Engineer: This site pairs aromatic and greasy surface with a crowd of lysines and arginines. A binder must cover the first without bringing more positive charge to the second. What are we working with?

Analyst: The target is actin-related protein 2/3 complex subunit 3 from Myxobolidae, and the binder is a 64-residue minibinder. The structures are computed, and every verdict on binding comes from a predicted interface score, not a measurement.

Engineer: Here are the two starting sequences.
Target: MAPLYSQLTSDVALCKMALLPLNTKFKGPAGVGDGSADVIDDAINFFRLNVYHRQYDANNTTDRVIIYLTLYITECLKKAKKCNDKNELVKELNALAISKFDIPGDSSFPLTAYYAKPTSSSEAEKCKLYVQQLRQECSARMAEKLYDAEAGKISKWWLTFYRKKFLEQSLAPPGQ
Starting binder: MSSLEKFIEEIREMLKNHPEFLEILLEIIRDFKKMLKENGDTIDEKKVLKLAEEVEKEIIKKLQ

The predicted pose of the binder on its target:
């Protein structure tokens, strides 16, 4: 019973996270995507199956991006559980994206063995900008995906997963 | 077709095409049933719960 892995690759990494092109208008270090499925699409599409796996091998730098995004999508679902309409959902997920977050090397960052500390302040800055970009675009896509326009409410079937804890880890501070 | 019914159909499609996911699909359908029982209060959601119970039984049979 194997988890789903992205086939995307990059020769460039930040803190062992592959620097991949993104289909996004949010500014950051990622190159411009070509319109085909990107790593954020992969993380969202794989989420419902991957979140149930107790193991996820990080065999390459792209796997580390999928791990991070899987943890981030879980935080999006926890916020969405508390939202009552589309406007609130969009607002709360955007706020989540721009709130303070850890990168590899920070004491609270989960699964630290999977990643690398930045080797310089320049790498740390670029990694922060890249993670910010990933969070903002993922939040925008999740806001659209989680809202059931026909029912006029948040998708109940996506909320099936809000309690799942990928690899027993969380991006949230303890107790959240 | 409601989004809840579409989810059930997606699970059925996975059952057909991906028997390697049976154990995960069982966990998913059980979590889905729990969500419906905690939050479902319409006739449509009660019908979806019955469909989910049928799918759960099918998965359990295939795992035996």
């Amino acid at each position: 019973m194997a988890p789903l892995y992205s086939q995307l690759t990059s020769d460039v990494a930040l803190c062992k996270m592959a620097l991949l092109p993104l289909n996004t208008k949010f500014k950051g270090p990622a190159g411009v995507g070509d319109g085909s499925a990107d790593v954020i699409d992969d993380a969202i599409n794989f989420f419902r199956l991957n979140v149930y796996h107790r193991q996820y091998d990080a065999n390459n730098t792209t796997d580390r991006v999928i791990i991070y995004l899987t943890l981030y999508i879980t935080e999006c679902l926890k916020k969405a559980k508390k939202c009552n309409d589309k406007n609130e959902l969009v607002k709360e997920l955007n706020a989540l994206a721009i709130s303070k977050f850890d990168i590899p090397g920070d004491s609270s960052f989960p699964l630290t063995a999977y990643y690398a500390k930045p080797t310089s302040s320049s790498e740390a800055e670029k990694c922060k900008l890249y993670v910010q970009q990933l969070r903002q675009e993922c939040s925008a896509r999740m806001a659209e995906k989680l809202y059931d326009a026909e029912a006029g409410k948040i998708s109940k079937w996506w909320l099936t997963f809000y309690r799942k804890k990928f690899l027993e880890q969380s991006l949230a501070p303890p107790g959240q | 077709m409601s989004s809840l019914e579409k989810f059930i159909e997606e699970i059925r499609e996975m059952l057909k095409n991906h028997p390697e996911f049976l154990e995960i699909l069982l966990e998913i359908i059980r979590d889905f049933k729990k969500m419906l029982k905690e939050n479902g209060d319409t006739i449509d959601e009660k019908k979806v719960l019955k469909l989910a119970e049928e799918v759960e039984k099918e998965i359990i049979k295939k795992l035996q």
The starting binder is the first template. Its second helix carries Asp31, which hydrogen-bonds to and lies against the target's Tyr52 and forms a salt bridge with the target's Lys164. Gly40, in the loop after that helix, only grazes the target's Lys156. What does the mutant D31N + G40R do?

Analyst: Computed binding goes down, so the template stays. Asn31 keeps the hydrogen bond to Tyr52 but loses the salt bridge, and Arg40 finds no steady contact. A likely reason is charge: neutral asparagine cannot pair with Lys164. The two mutations came together, so their shares are unknown.

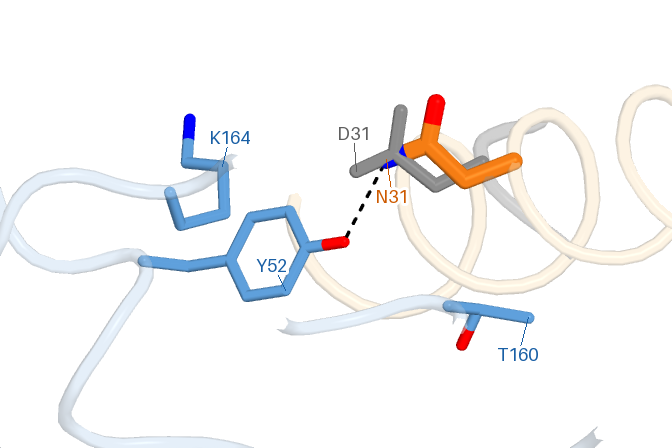
D31N in close-up, old side chain gray and new one orange, with the target's Tyr52, Thr160 and Lys164 in blue. The close-ups each come from a single predicted structure, whose polar contacts are dashed; the description keeps to bonds found in a majority of the models.

Engineer: Next is L4F + E27D. Leu4, on the first helix, just brushes the target's Lys156 and Trp157. Glu27, on the second, lies against the target's Tyr52.

Analyst: The mutant scores below the template and is set aside. Phe4 now rests on both Lys156 and Trp157, and Asp27 still touches Tyr52. Binder Ile28 swaps the target's Phe161 for Trp157. These contacts don't explain the drop.

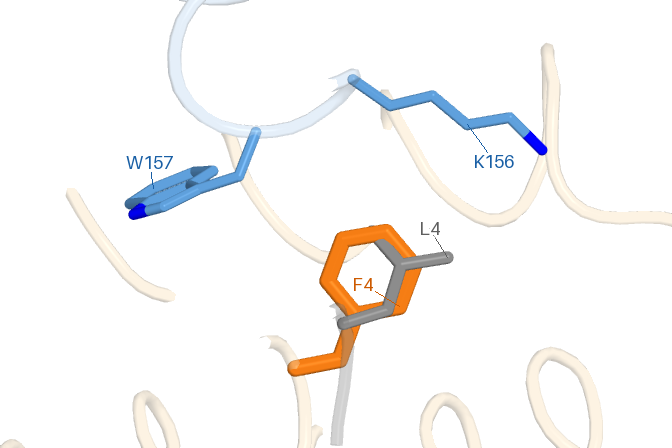
L4F in close-up, with the target's Lys156 and Trp157.

Engineer: Then I28Y + E45W. Ile28 sits in the second helix against the target's Tyr52 and Phe161. Glu45, in the third helix, lies along the target's Lys156 and forms a salt bridge with it.

Analyst: By the model, this mutant is less likely to bind, and the template is unchanged. The predicted pose is too uncertain for its new contacts to be read. One plausible factor is that uncharged tryptophan cannot replace glutamate's salt bridge, but the pair can't be separated.

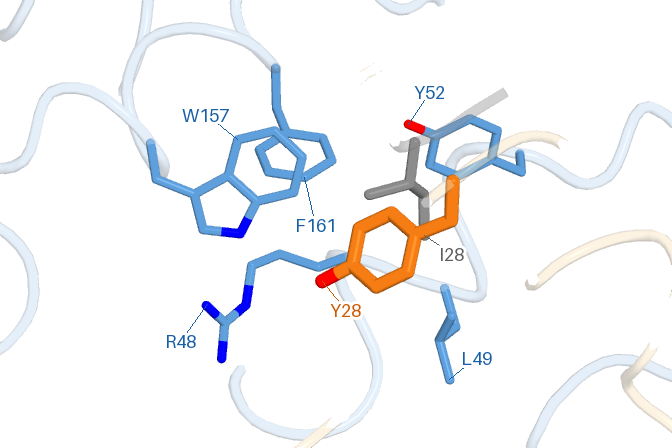
I28Y in close-up, with the target's Arg48, Leu49, Tyr52, Trp157 and Phe161.

Engineer: Now a single mutation, F7I. Phe7 is on the first helix, against the target's Trp157 and Phe161.

Analyst: Computed binding goes up by a wide margin, and F7I joins the template. Ile7 keeps Trp157 but gives up Phe161, while binder Ile11 and Ile28 both gain contact with Trp157. The smaller side chain probably leaves room for these neighbors. The gain comes even though Asn39 loses a backbone hydrogen bond to the target's Lys156.

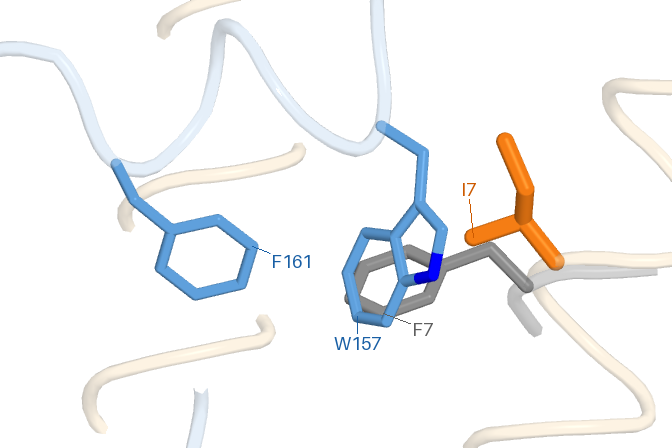
F7I in close-up, with the target's Trp157 and Phe161.

Engineer: With Ile7 in place, consider S3V + M35A. Ser3, near the start of the first helix, hydrogen-bonds to the target's Asp148. Met35, on the second, covers the target's Lys156, Leu159, Thr160 and Tyr162.

Analyst: It scores far below the template, which stands. Val3 merely sits near Asp148 and Glu150, and Ala35 grazes Lys156 and Thr160. Probably valine's nonpolar side chain can't replace the hydrogen bond and alanine is too small to cover methionine's patch. Which loss matters more is open.

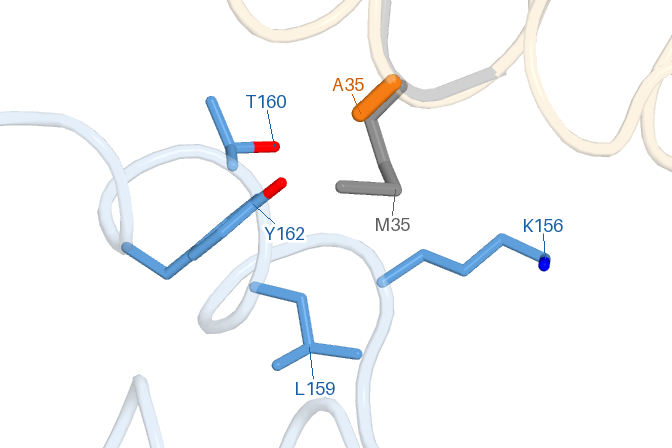
M35A in close-up, with the target's Lys156, Leu159, Thr160 and Tyr162.

Engineer: What about F32S alone? Phe32, on the second helix, lies against the target's Trp157.

Analyst: Computed binding goes down sharply, and Phe32 is retained. Ser32 hardly reaches Trp157. Nearby, Met35 loses the target's Thr160 and Tyr162, and Glu45 loses a salt bridge with the target's Lys153. Serine is likely too small and polar to replace an aromatic ring here.

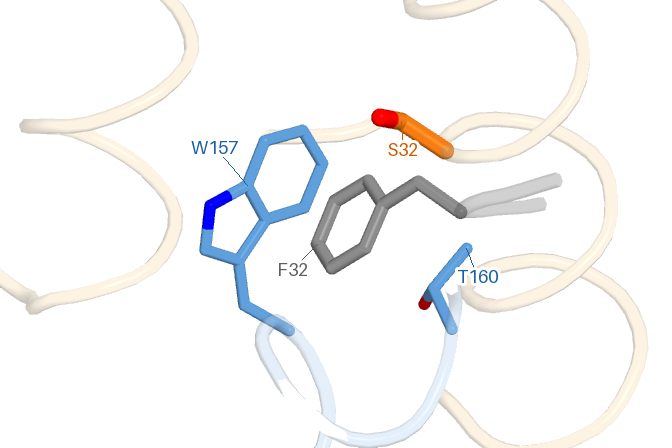
F32S in close-up, with the target's Trp157 and Thr160.

Engineer: Two tryptophans next: E20W + L36W, both on the second helix. Glu20 is at the edge of the target's Met1, and Leu36 at the edge of the target's Lys156.

Analyst: The mutant is less likely to bind, by the model, so neither mutation is kept. Trp20 comes no closer to Met1, though Trp36 does lie on Lys156. Elsewhere, Met35 loses its contact with Lys156 and Glu45 its salt bridge with the target's Lys153. Perhaps the bulk of Trp36 displaces Met35, but other contacts are gained, and the balance is unclear.

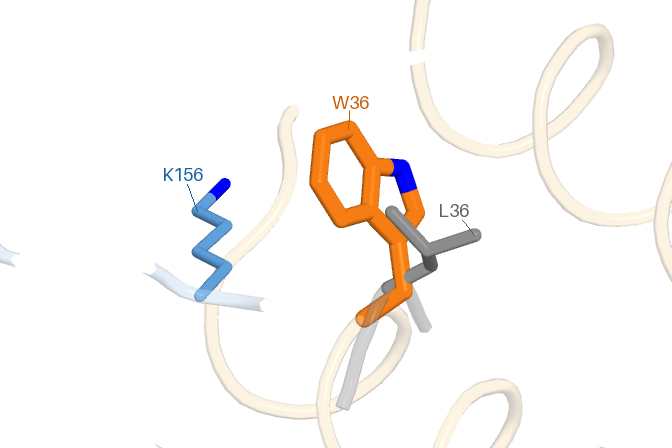
L36W in close-up, with the target's Lys156.

Engineer: How does E27V + D31I fare? In the current template, Glu27 lies against the target's Tyr52, and Asp31 hydrogen-bonds to that same tyrosine.

Analyst: Far worse: the mutant scores well below the template, which is kept. The model doesn't settle on a trustworthy pose, so no new contacts can be claimed. Both replacements are nonpolar, and isoleucine's side chain cannot make aspartate's hydrogen bond, a likely part of the loss.

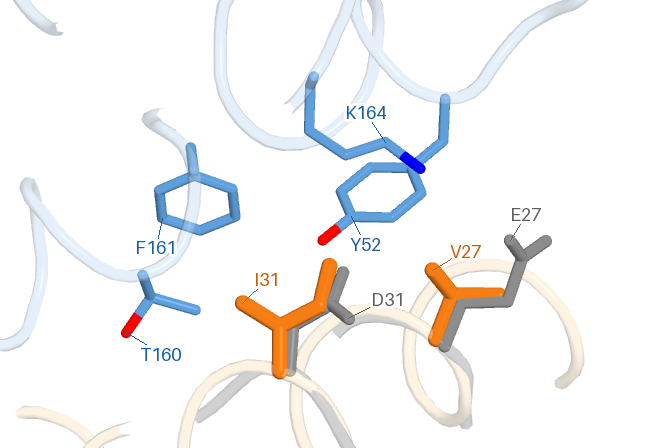
D31I and E27V, laid onto the earlier design's pose, with the target's Tyr52, Thr160, Phe161 and Lys164.

Engineer: E38L, then, on its own. Glu38, toward the end of the second helix, forms a salt bridge with the target's Arg163.

Analyst: Computed binding goes down, and Glu38 stays. Leu38 has no steady contact. Binder Lys6 gains a salt bridge with the target's Glu150, but Ile28 loses Phe161 and Met35 loses Leu159. The simplest inference is that uncharged leucine cannot pair with Arg163, and the gains elsewhere don't make up for it.

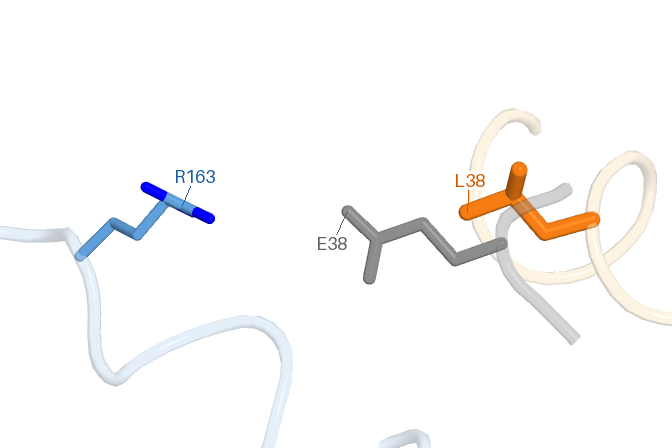
E38L in close-up, with the target's Arg163.

Engineer: Consider M14Q + N39E. Met14, on the first helix, touches the target's Leu49. Asn39, at the end of the second, only skirts the target's Lys156.

Analyst: This mutant scores above the template, a plain gain, and both mutations are carried forward. Gln14 has no steady contact. Glu39 forms a salt bridge with the target's Lys81 and lies along Lys156. Binder Leu4 also gains Trp157, and Phe32 gains Thr160. A negative side chain between two lysines is a sensible explanation, but M14Q came along, so the credit stays shared.

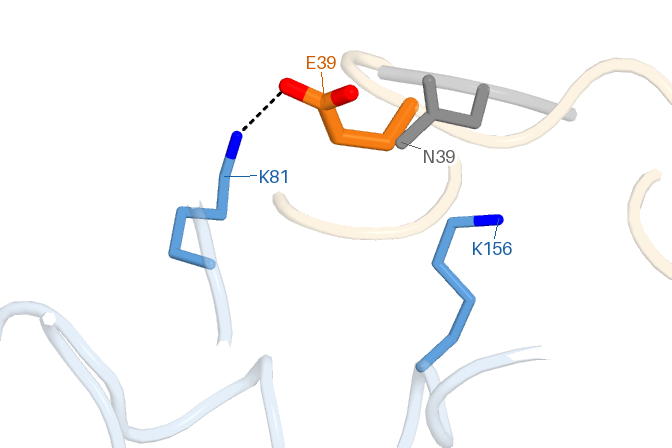
N39E in close-up, with the target's Lys81 and Lys156.

Engineer: From that new template, K34E + D41Y. Lys34, on the second helix, sits close to the target's Arg163, like charge facing like. Asp41, in the following loop, is just within reach of the target's Lys153.

Analyst: Computed binding goes down a long way, and the template holds. Neither Glu34 nor Tyr41 makes steady contact, while Leu4 loses Trp157 and Glu39 loses its salt bridge with Lys81. Charge alone would seem to favor glutamate near Arg163, so the contacts leave the size of the drop unexplained.

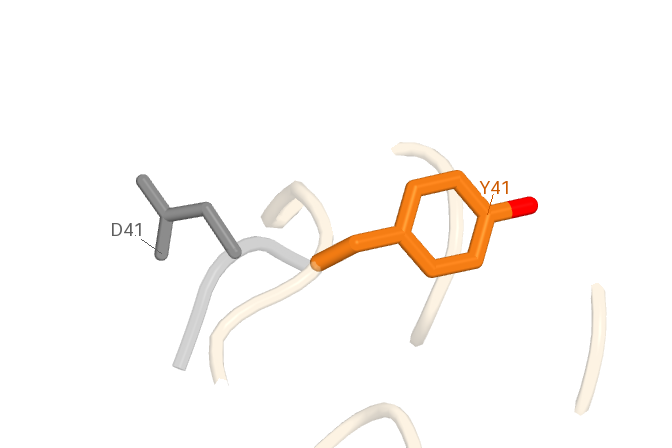
D41Y in close-up, with the old binder laid onto the new pose and no target residue close enough to draw.

Engineer: E20R + E39L? Glu20 still only grazes the target's Met1, and Glu39 now holds the target's Lys81 and Lys156.

Analyst: It is less likely to bind, by the model, and is not adopted. Arg20 does settle against Met1. Leu39 keeps only a backbone hydrogen bond to Lys156, and the salt bridge with Lys81 is gone. Losing negative charge beside the lysines is a reasonable cause, though E20R may contribute.

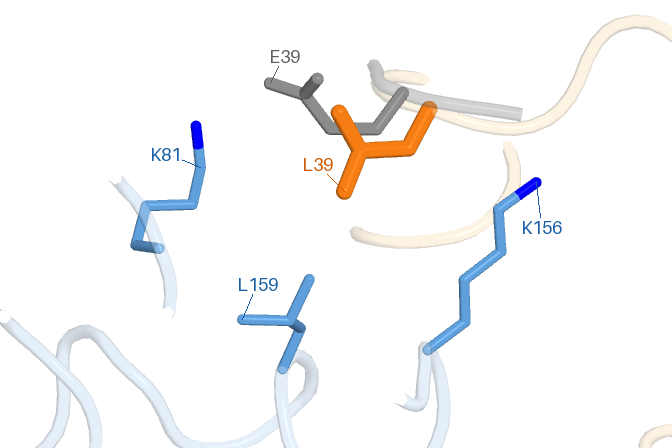
E39L in close-up, with the target's Lys81, Lys156 and Leu159.

Engineer: Back to position 31, with D31P alone. Here Asp31 has its hydrogen bond to and contact with the target's Tyr52, plus the salt bridge with Lys164.

Analyst: The mutant scores far below the template, so Asp31 remains. No reliable pose emerges to show what Pro31 touches. Proline has no charge to offer Lys164, which probably costs something.

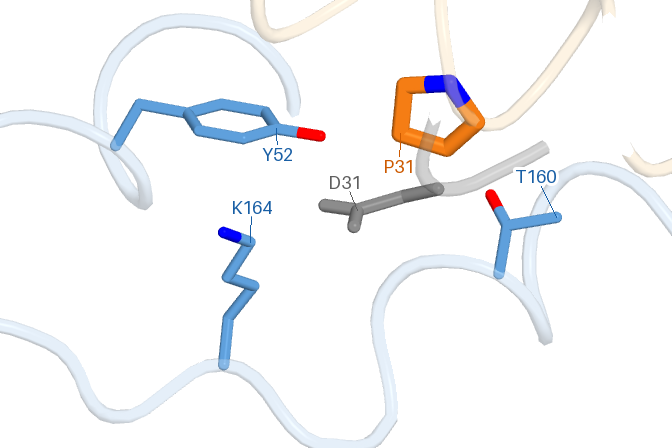
D31P in close-up, with the target's Tyr52, Thr160 and Lys164.

Engineer: And E27S + E39K? Glu27 lies on the target's Tyr52, and Glu39 is paired with Lys81 and resting on Lys156.

Analyst: Computed binding goes down, leaving the template as it was. Ser27 still touches Tyr52. Lys39 has just a backbone hydrogen bond to Lys156, and Leu4 again loses Trp157. Lysine facing lysines should repel, which fits the result, but E27S was changed too.

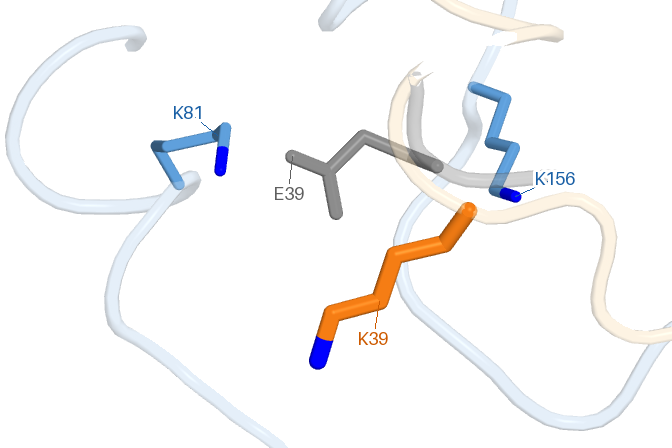
E39K in close-up, with the target's Lys81 and Lys156.

Engineer: Next, S3Y + D31W. Ser3 hydrogen-bonds to the target's Asp148 and Glu150, and Asp31 keeps its links to Tyr52 and Lys164.

Analyst: Far less likely to bind, by the model; both original residues stay. The pose is again too uncertain to read. Two large aromatics replace a small polar residue and a charged one, and tryptophan cannot form the salt bridge with Lys164. The separate effects are unknown.

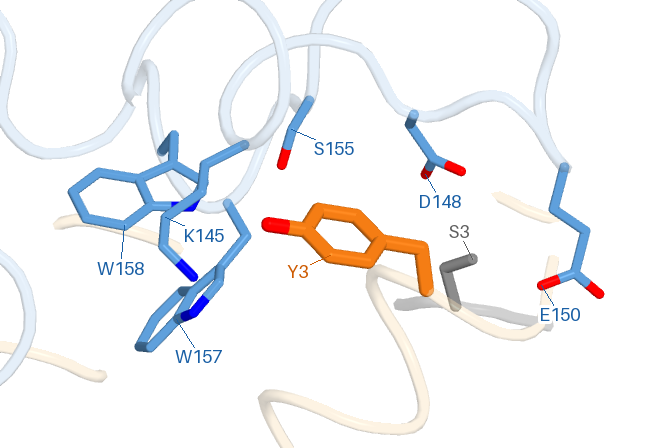
S3Y, laid onto the earlier design's pose, with the target's Lys145, Asp148, Glu150, Ser155, Trp157 and Trp158.

Engineer: F32Y is a subtle one, adding only a hydroxyl. Phe32 rests on the target's Trp157 and Thr160.

Analyst: Small as the change is, the mutant scores far below the template, and Phe32 stays. No dependable pose is available. The added polarity may suit this greasy contact poorly, but that is only an inference.

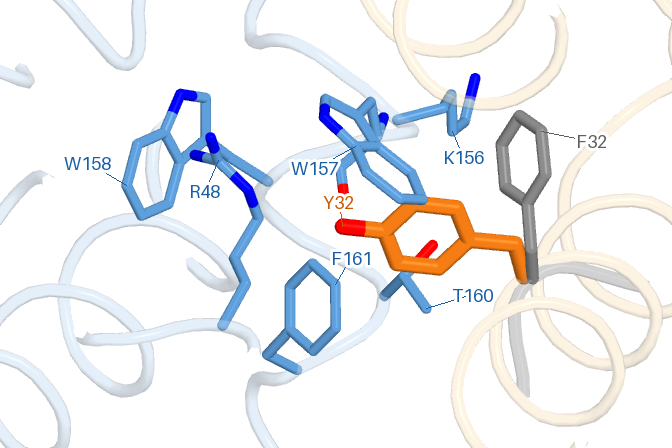
F32Y, laid onto the earlier design's pose, with the target's Arg48, Lys156, Trp157, Trp158, Thr160 and Phe161.

Engineer: So which design ends up best?

Analyst: The template carrying F7I + M14Q + N39E, whose computed binding is far above the starting design's.
Final binder: MSSLEKIIEEIREQLKNHPEFLEILLEIIRDFKKMLKEEGDTIDEKKVLKLAEEVEKEIIKKLQ

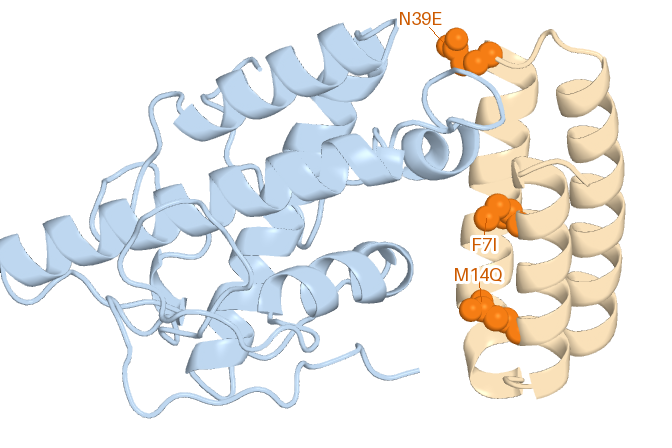
The whole final complex, target pale blue and binder pale orange, with side chains that differ from the start as orange spheres.

Engineer: What does this target want from a binder?

Analyst: The predictions favor a greasy face over Trp157, built from Leu4, Ile7, Ile11, Ile28 and Phe32. Position 7 prefers isoleucine to phenylalanine, while position 32 needs phenylalanine: serine and tyrosine each fail alone. Met35 seems to want length and a nonpolar character, though its only test included S3V.

Around that face, they favor acids opposite the target's basic residues: Asp31 for Tyr52 and Lys164, and Glu38 for Arg163. Every replacement tried at 31 lowers the prediction, proline even by itself. Glu39 suits Lys81 and Lys156, although each test there included a second mutation. Ser3, small and polar, fits beside Asp148 and Glu150, with the same caution.

Avoid trading these acids for neutral or positive side chains, and don't assume that added aromatic bulk or an extra contact helps. Nor is charge a complete guide: the mutant with K34E falls far despite Arg163 nearby.